# Mutating a nanobody against a DUF2200 protein

The target is a DUF2200 domain-containing protein from Lactobacillaceae.

Target sequence: MPKKDITQMYFNDIYPLYVKKVERKGHTQAEVDQIITWLTGYNQDSLRAILQNEITFEDFFNQAPKFNDQAKLITGTICGVKVENITDPLVQKIRYLDKLIDELAHNKQMAKILRH

Starting nanobody, numbered sequentially along the chain: QVQLVESGGGLVQAGGSLRLSCAASGFTYPVWRMEWYRQAPGKEREGVASILVDGHGTRYADSVKGRFTISRDNAKNTVYLQMNSLKPEDTAVYYCNVVAVPDVGDLDDYWGQGTQVTVSA

Computed backbone of the complex, before any changes:
């Protein structure tokens, strides 16, 4: 049974799911955007423009202005795998984002989510 | 438990029409996306059409635009593929794919067994 390639899934389709996930736990779209802009170097204006278009996760991360070097400090399990053990760099970046959003949904403080 | 029941395949002459159905049941998580894929002999499986649960975001492969229409019936949790103006090149096994979201970042996809579509010249 073939698995879908997450790198070819559309970021603009998944983003609303990130927002709904954190909102169910009392958090905000602005906090989701704060995580994304910290991780990728997009700003609010460029993120809004991207969300009006179809863009794959591959293109989203490959076009990121400045992927955050502190992302290497992100550890832990998401979707059954430890993010630090992922060898495909693009898959790892996607799972970094998934992990940070999950931490927000579990009420981790933003100051701890945004690694330094 | 999770079941995808595909139907509507068959043999049809070029220029004809078929309507595929895929009824999804047994999900304990929200169904987010329903899609059709196809695989011709000796070729890789390719996406044909997709639709999000809210009815937005329909997408089609260039080779089928204007001829195929994806739609869904939320009450029946069923996705349809209306295939018009069929060509021999459309001959393939057509697979239903359903994506459920137990948690964002953990997208579970499920595949049907496939239904054969054969388009004769």

All structures and outcomes here come from computer prediction, so real binding may differ.

## The CDR3 loop

Would G105L, in CDR3, hurt the binder's grip on the target? No, it is predicted to improve it. Glycine offers only a backbone hydrogen bond to the target's R95. Leucine keeps that bond and packs against the target's I14, F57 and D98, probably filling a partly hydrophobic space that glycine leaves empty. Although the binder's R33 loses its salt bridge to the target's D13, this design becomes the parent, the base for further mutations.

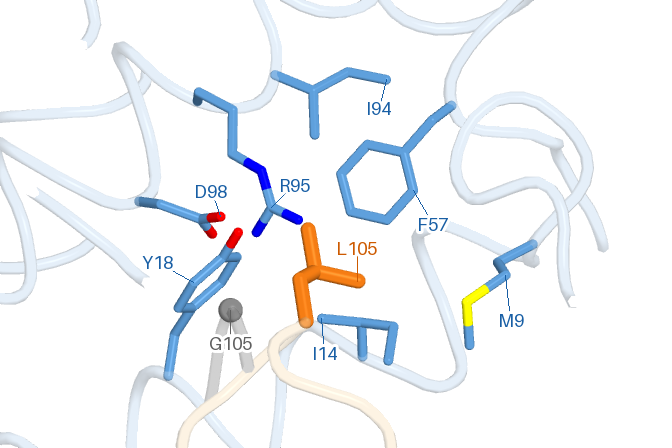
G105L near the target's I14, F57, R95 and D98, with the old side chain gray, the new one orange and target residues blue. Here and below, any dashes link polar atoms that lie close in one sampled model; the text counts only contacts that most of the models share.

Would D103P+L105I tighten or loosen the grip? It is expected to loosen it badly, and no reliable complex emerges. Proline removes a salt bridge to the target's K21 and constrains the backbone, while isoleucine moves the branch of side chain 105 closer to the main chain. Either could be responsible, and neither is kept.

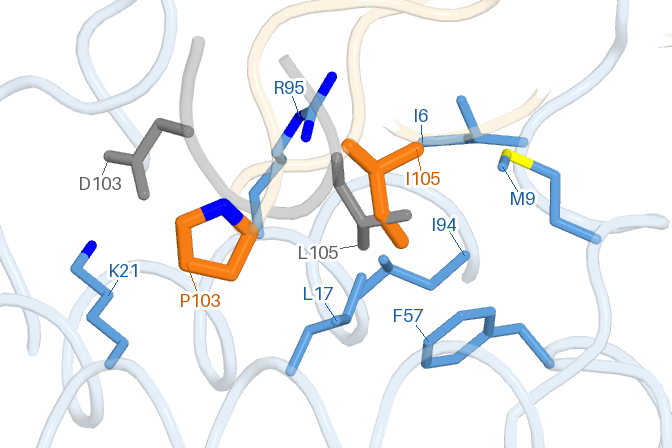
D103P+L105I with the target's L17, K21, F57 and R95.

Should V104I bind worse than the parent? Yes, the prediction is worse, so valine stays. Both residues pack against the target's L17, Y18 and K21. The contacts don't explain the loss, though the site may have little room for an extra carbon.

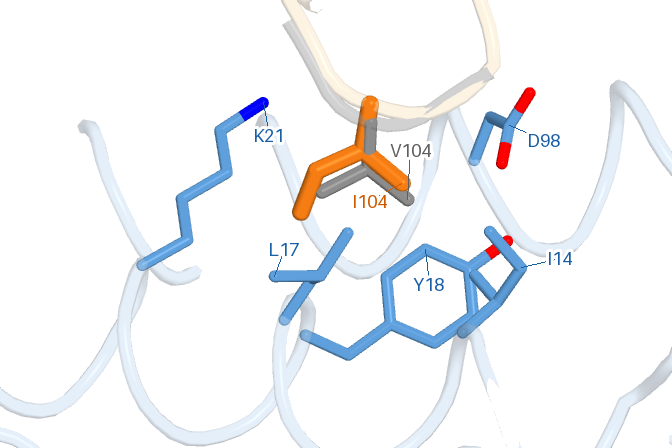
V104I beside the target's L17, Y18 and K21.

How does V99W+D106E, also in CDR3, stack up against the parent? It falls behind in predicted binding and is dropped. Valine only grazes the target's K4, whereas tryptophan lies against K4 and M9. Glutamate touches the target's C79 just as aspartate does, and the binder's R33 regains its salt bridge. Added contact does not guarantee a better design, and the cause of the decline is unclear.

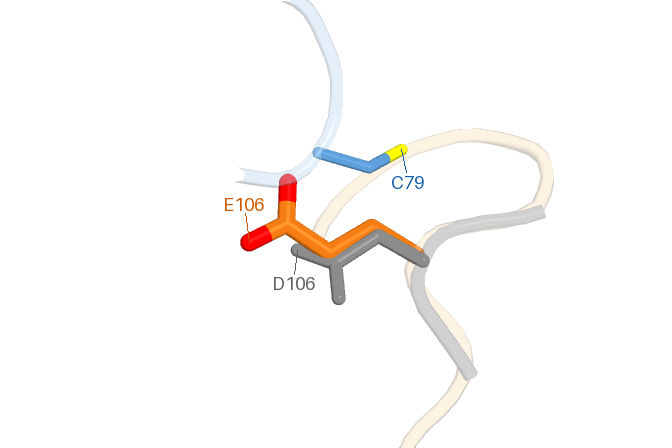
D106E next to the target's C79.

Does V99G+L105F bind more or less avidly than the parent? Far less avidly, by prediction, with no dependable placement on the target. Glycine may make CDR3 too flexible, or the rigid phenyl ring may fit poorly where leucine meets the target's I14 and F57. The pair cannot tell us which, and the parent remains G105L.

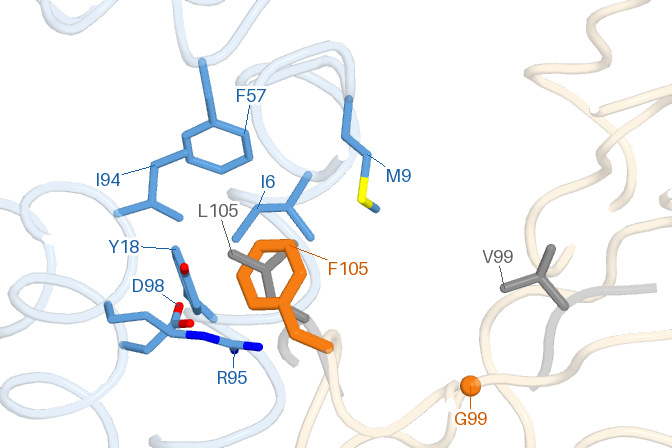
V99G+L105F with the target's M9, Y18, F57 and D98.

## CDR2 and the flanks of CDR3

Would D54E, in CDR2, hurt the grip? No, predicted binding holds about steady. Aspartate has no lasting contact with the target, while the longer glutamate reaches its K20 to form a salt bridge. Exposed charge pairs often gain little over their interactions with water, which may apply here. The parent is unchanged.

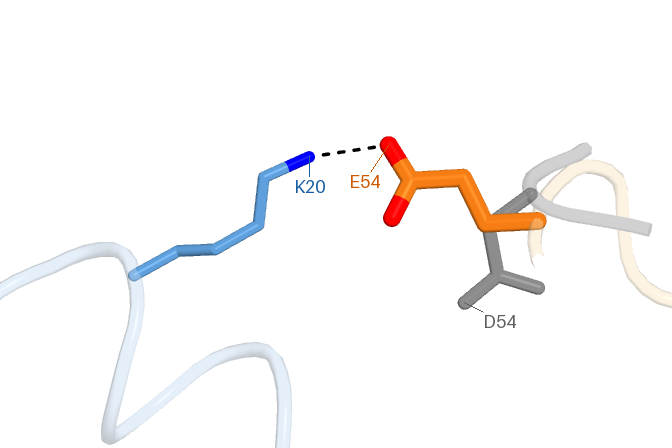
D54E and the target's K20.

Would D106T+L107F, in CDR3, tighten or loosen the grip? It should tighten it, according to the model, and both mutations are carried forward. Leucine packs on the target's M9, and the larger phenylalanine reaches I14 as well. Threonine removes a charge and only brushes the target's C79. Better hydrophobic coverage is a plausible reason, though this step doesn't separate the mutations. The gain comes even as the binder's E35 and Y37 lose their polar links to the target's K4.

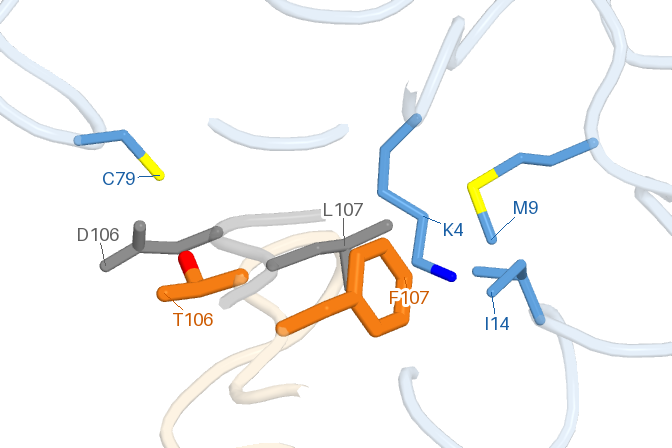
D106T+L107F with the target's K4, M9, I14 and C79.

Should V104P bind worse than this parent? Yes, it is computed to be weaker and is set aside. Proline touches the same target residues as valine, L17, Y18 and K21, and the binder's L105 even picks up the target's I6. The contacts offer no explanation, but proline's ring may strain the loop.

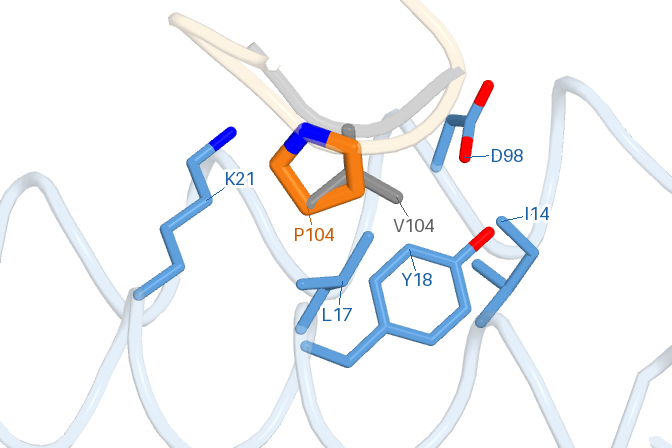
V104P against the target's L17, Y18 and K21.

How does D54Y compare with the parent? Predicted binding is roughly level. Aspartate now skims the target's P16, while tyrosine lies against L17 and K20. The binder's W32, in CDR1, also gains a hydrogen bond to the backbone of the target's D13. These additions bring no clear advantage, so the parent stays.

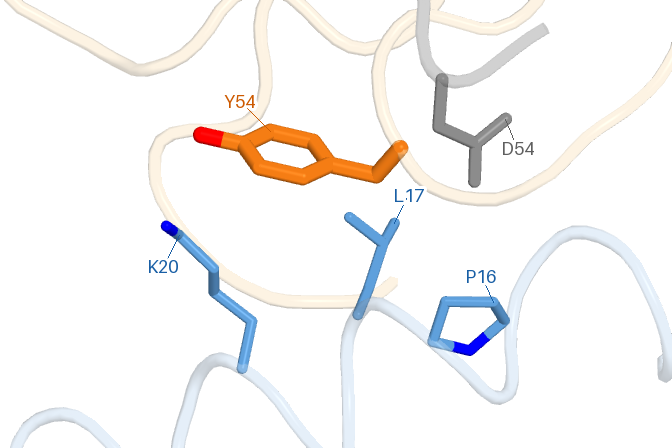
D54Y near the target's P16, L17 and K20.

Does D54Y+D109Y bind more or less avidly than the parent? More avidly, the model suggests, and it becomes the parent. Y54 and W32 behave as in the previous step. Late in CDR3, D109 gives up a salt bridge to the target's K4 for a tyrosine that hardly reaches P2. Since D54Y alone is neutral, D109Y appears to make the difference, at least alongside Y54. Its sparse contacts don't show why.

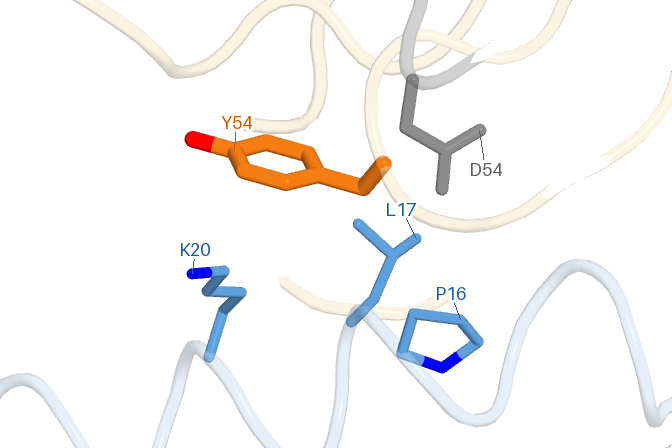
The D54Y mutation of D54Y+D109Y, with the target's P16, L17 and K20.

## Around the target's M9 and D13

Would F107Y hurt the grip? Yes, it is predicted to weaken binding severely, leaving no trustworthy complex. The parent's phenylalanine rests on the target's M9 and I14. Tyrosine adds only a hydroxyl, which may clash or be buried without a hydrogen-bonding partner among these nonpolar side chains. F107 stays.

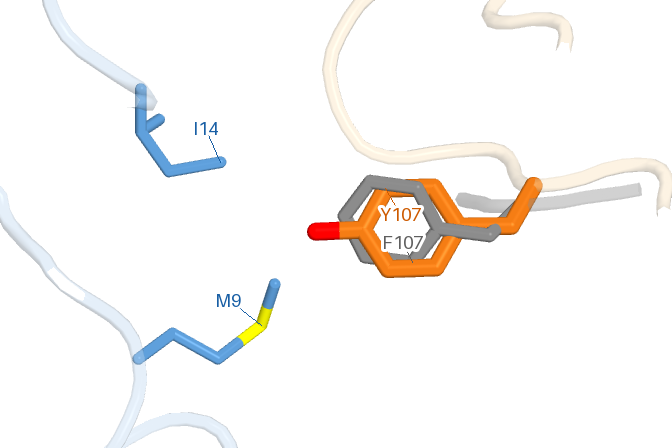
F107Y laid onto the parent's pose, beside the target's M9 and I14.

Would Y54S+Y109F tighten or loosen the grip? The prediction is that it loosens it, so the pair is discarded. Serine loses tyrosine's packing on the target's L17 and K20, and the binder's W32 loses its hydrogen bond. F109 settles against the target's K4, which again pairs with the binder's E35. Lost packing at 54 could matter, but so could the missing hydroxyl at 109.

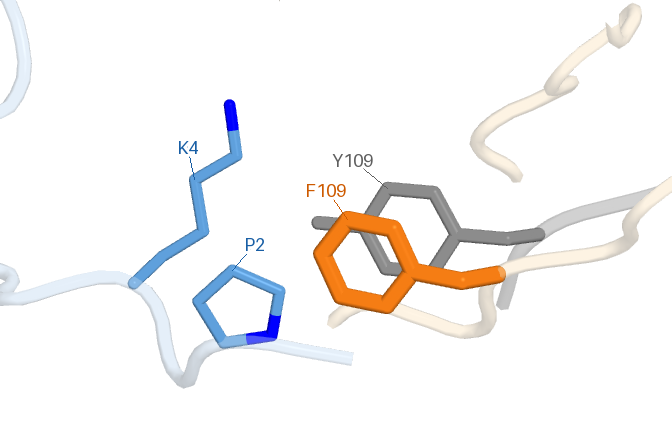
The Y109F mutation of Y54S+Y109F, with the target's P2 and K4.

Should L52R+Y54L, both in CDR2, bind worse than the parent? Yes, it is modelled as weaker and is not kept. Arginine preserves leucine's packing on the target's D13 and adds a salt bridge to it, while L54 covers the target's L17 and K20 as tyrosine does. The binder's R59 already pairs with D13, so another positive charge may be unhelpful, but neither mutation is tested alone.

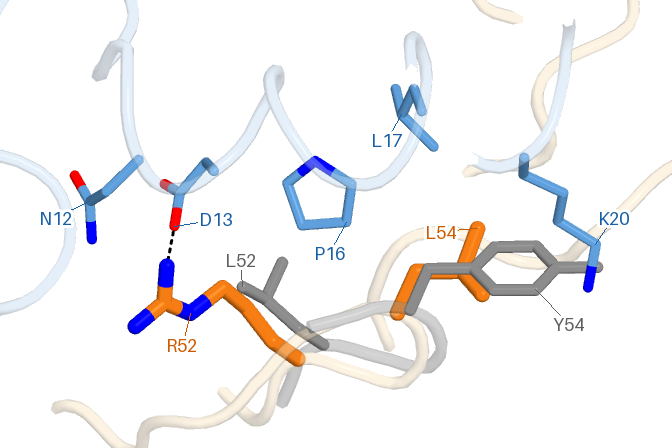
L52R+Y54L with the target's D13, P16, L17 and K20.

## The target's helices and the groove beside them

How does V104P stack up now that the parent carries Y54 and Y109? It is behind in predicted binding here too. Proline again retains valine's contacts with the target's L17, Y18 and K21. The same result in two backgrounds suggests a local preference of shape or backbone geometry, and V104 stays.

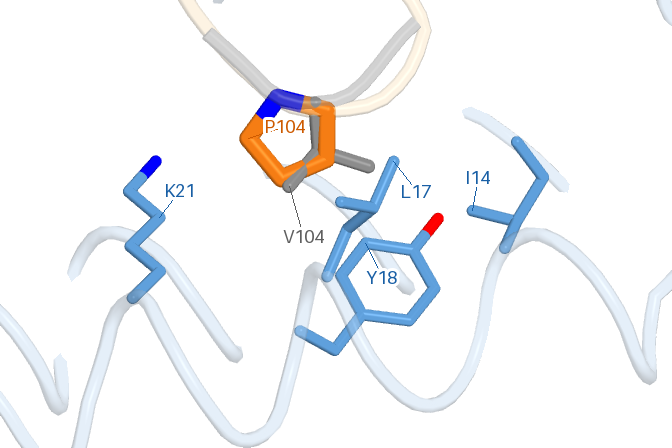
V104P with the target's I14, L17, Y18 and K21.

Does D103S bind more or less avidly than the parent? Less avidly, as computed, so aspartate stays. It forms a salt bridge with the target's K21, despite lying near the target's negatively charged D102. Serine loses the bridge and merely grazes the target's C79, and the binder's V104 loses contact with K21. This charge pair may help anchor the loop.

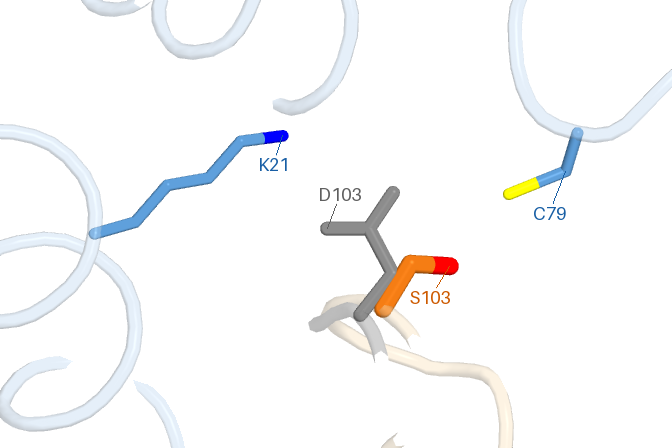
D103S with the target's K21 and C79.

Would Y54I hurt the grip? No, it is expected to improve it, and it joins the parent. Isoleucine keeps tyrosine's contacts with the target's L17 and K20 and adds P16. Its compact, branched shape probably sits more snugly on this helix than a flat ring does.

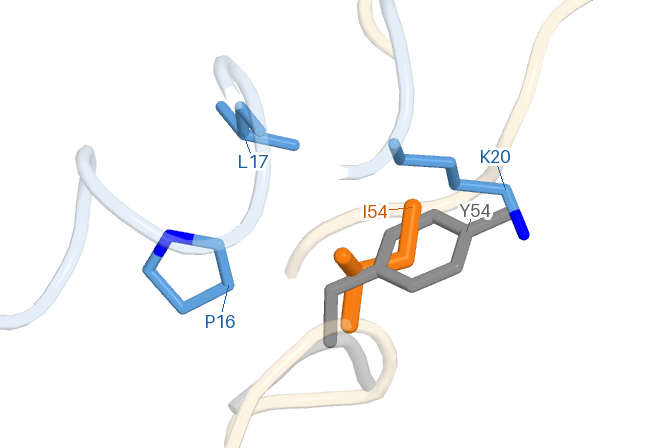
Y54I against the target's P16, L17 and K20.

Would L52F+L105W tighten or loosen the grip? Tighten it, the model predicts, and both mutations are kept. F52 packs on the target's D13 as leucine does. At 105, the parent's leucine touches the target's I14 and F57. Tryptophan extends that to I6, M9, I94 and D98 and hydrogen bonds to D98, presumably through its ring NH. Some neighbouring contacts fade, including the binder's F107 on the target's I14. Fuller occupation of this pocket is the likeliest explanation, though L52F may contribute.

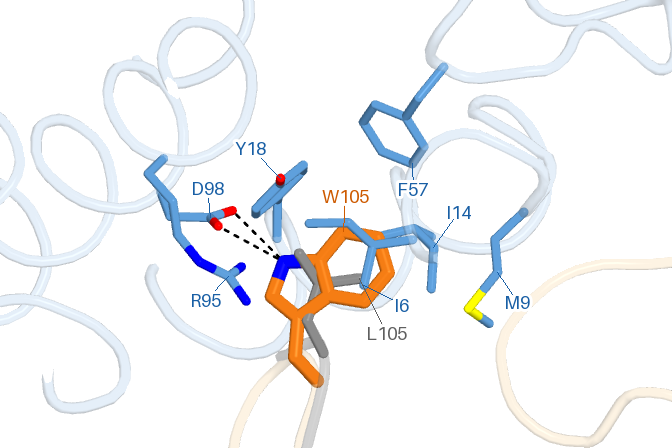
The L105W mutation of L52F+L105W, among the target's I6, M9, I14, F57 and D98.

## What this target wants from a binder

The best design carries L52F+D54I+G105W+D106T+L107F+D109Y. It is predicted to bind far better than the start, with a confidently modelled interface.

Final sequence: QVQLVESGGGLVQAGGSLRLSCAASGFTYPVWRMEWYRQAPGKEREGVASIFVIGHGTRYADSVKGRFTISRDNAKNTVYLQMNSLKPEDTAVYYCNVVAVPDVWTFDYYWGQGTQVTVSA

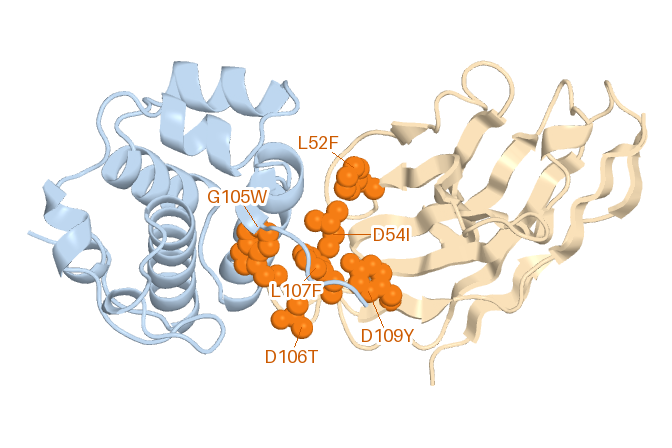
The final complex, with the target pale blue, the binder pale orange and side chains that differ from the start as orange spheres.

The predictions favor a large hydrophobic side chain at binder position 105, in the pocket lined by the target's I6, M9, I14, F57 and I94. Tryptophan can also offer a hydrogen bond to the target's D98. Nearby, they favor phenylalanine at 107 on the target's M9, valine at 104 on L17 and Y18, and aspartate at 103 facing K21.

In CDR2, isoleucine fares best at 54, against the target's P16, L17 and K20. Tyrosine is favored at 109, where it ends up packing on the target's M1 and hydrogen bonding to K4. The binder's W32, V101 and R59 also support the interface, R59 through salt bridges to the target's D13 and E54, but none of them is varied. F52 and T106 arrive only in pairs, so their own value is uncertain.

The predictions argue against tyrosine at 107, isoleucine or proline at 104, and serine at 103. D103P+L105I and V99G+L105F are strongly disfavored as combinations. New salt bridges from CDR2 bring no predicted gain, and the improvements mostly accompany well-fitted hydrophobic and aromatic side chains.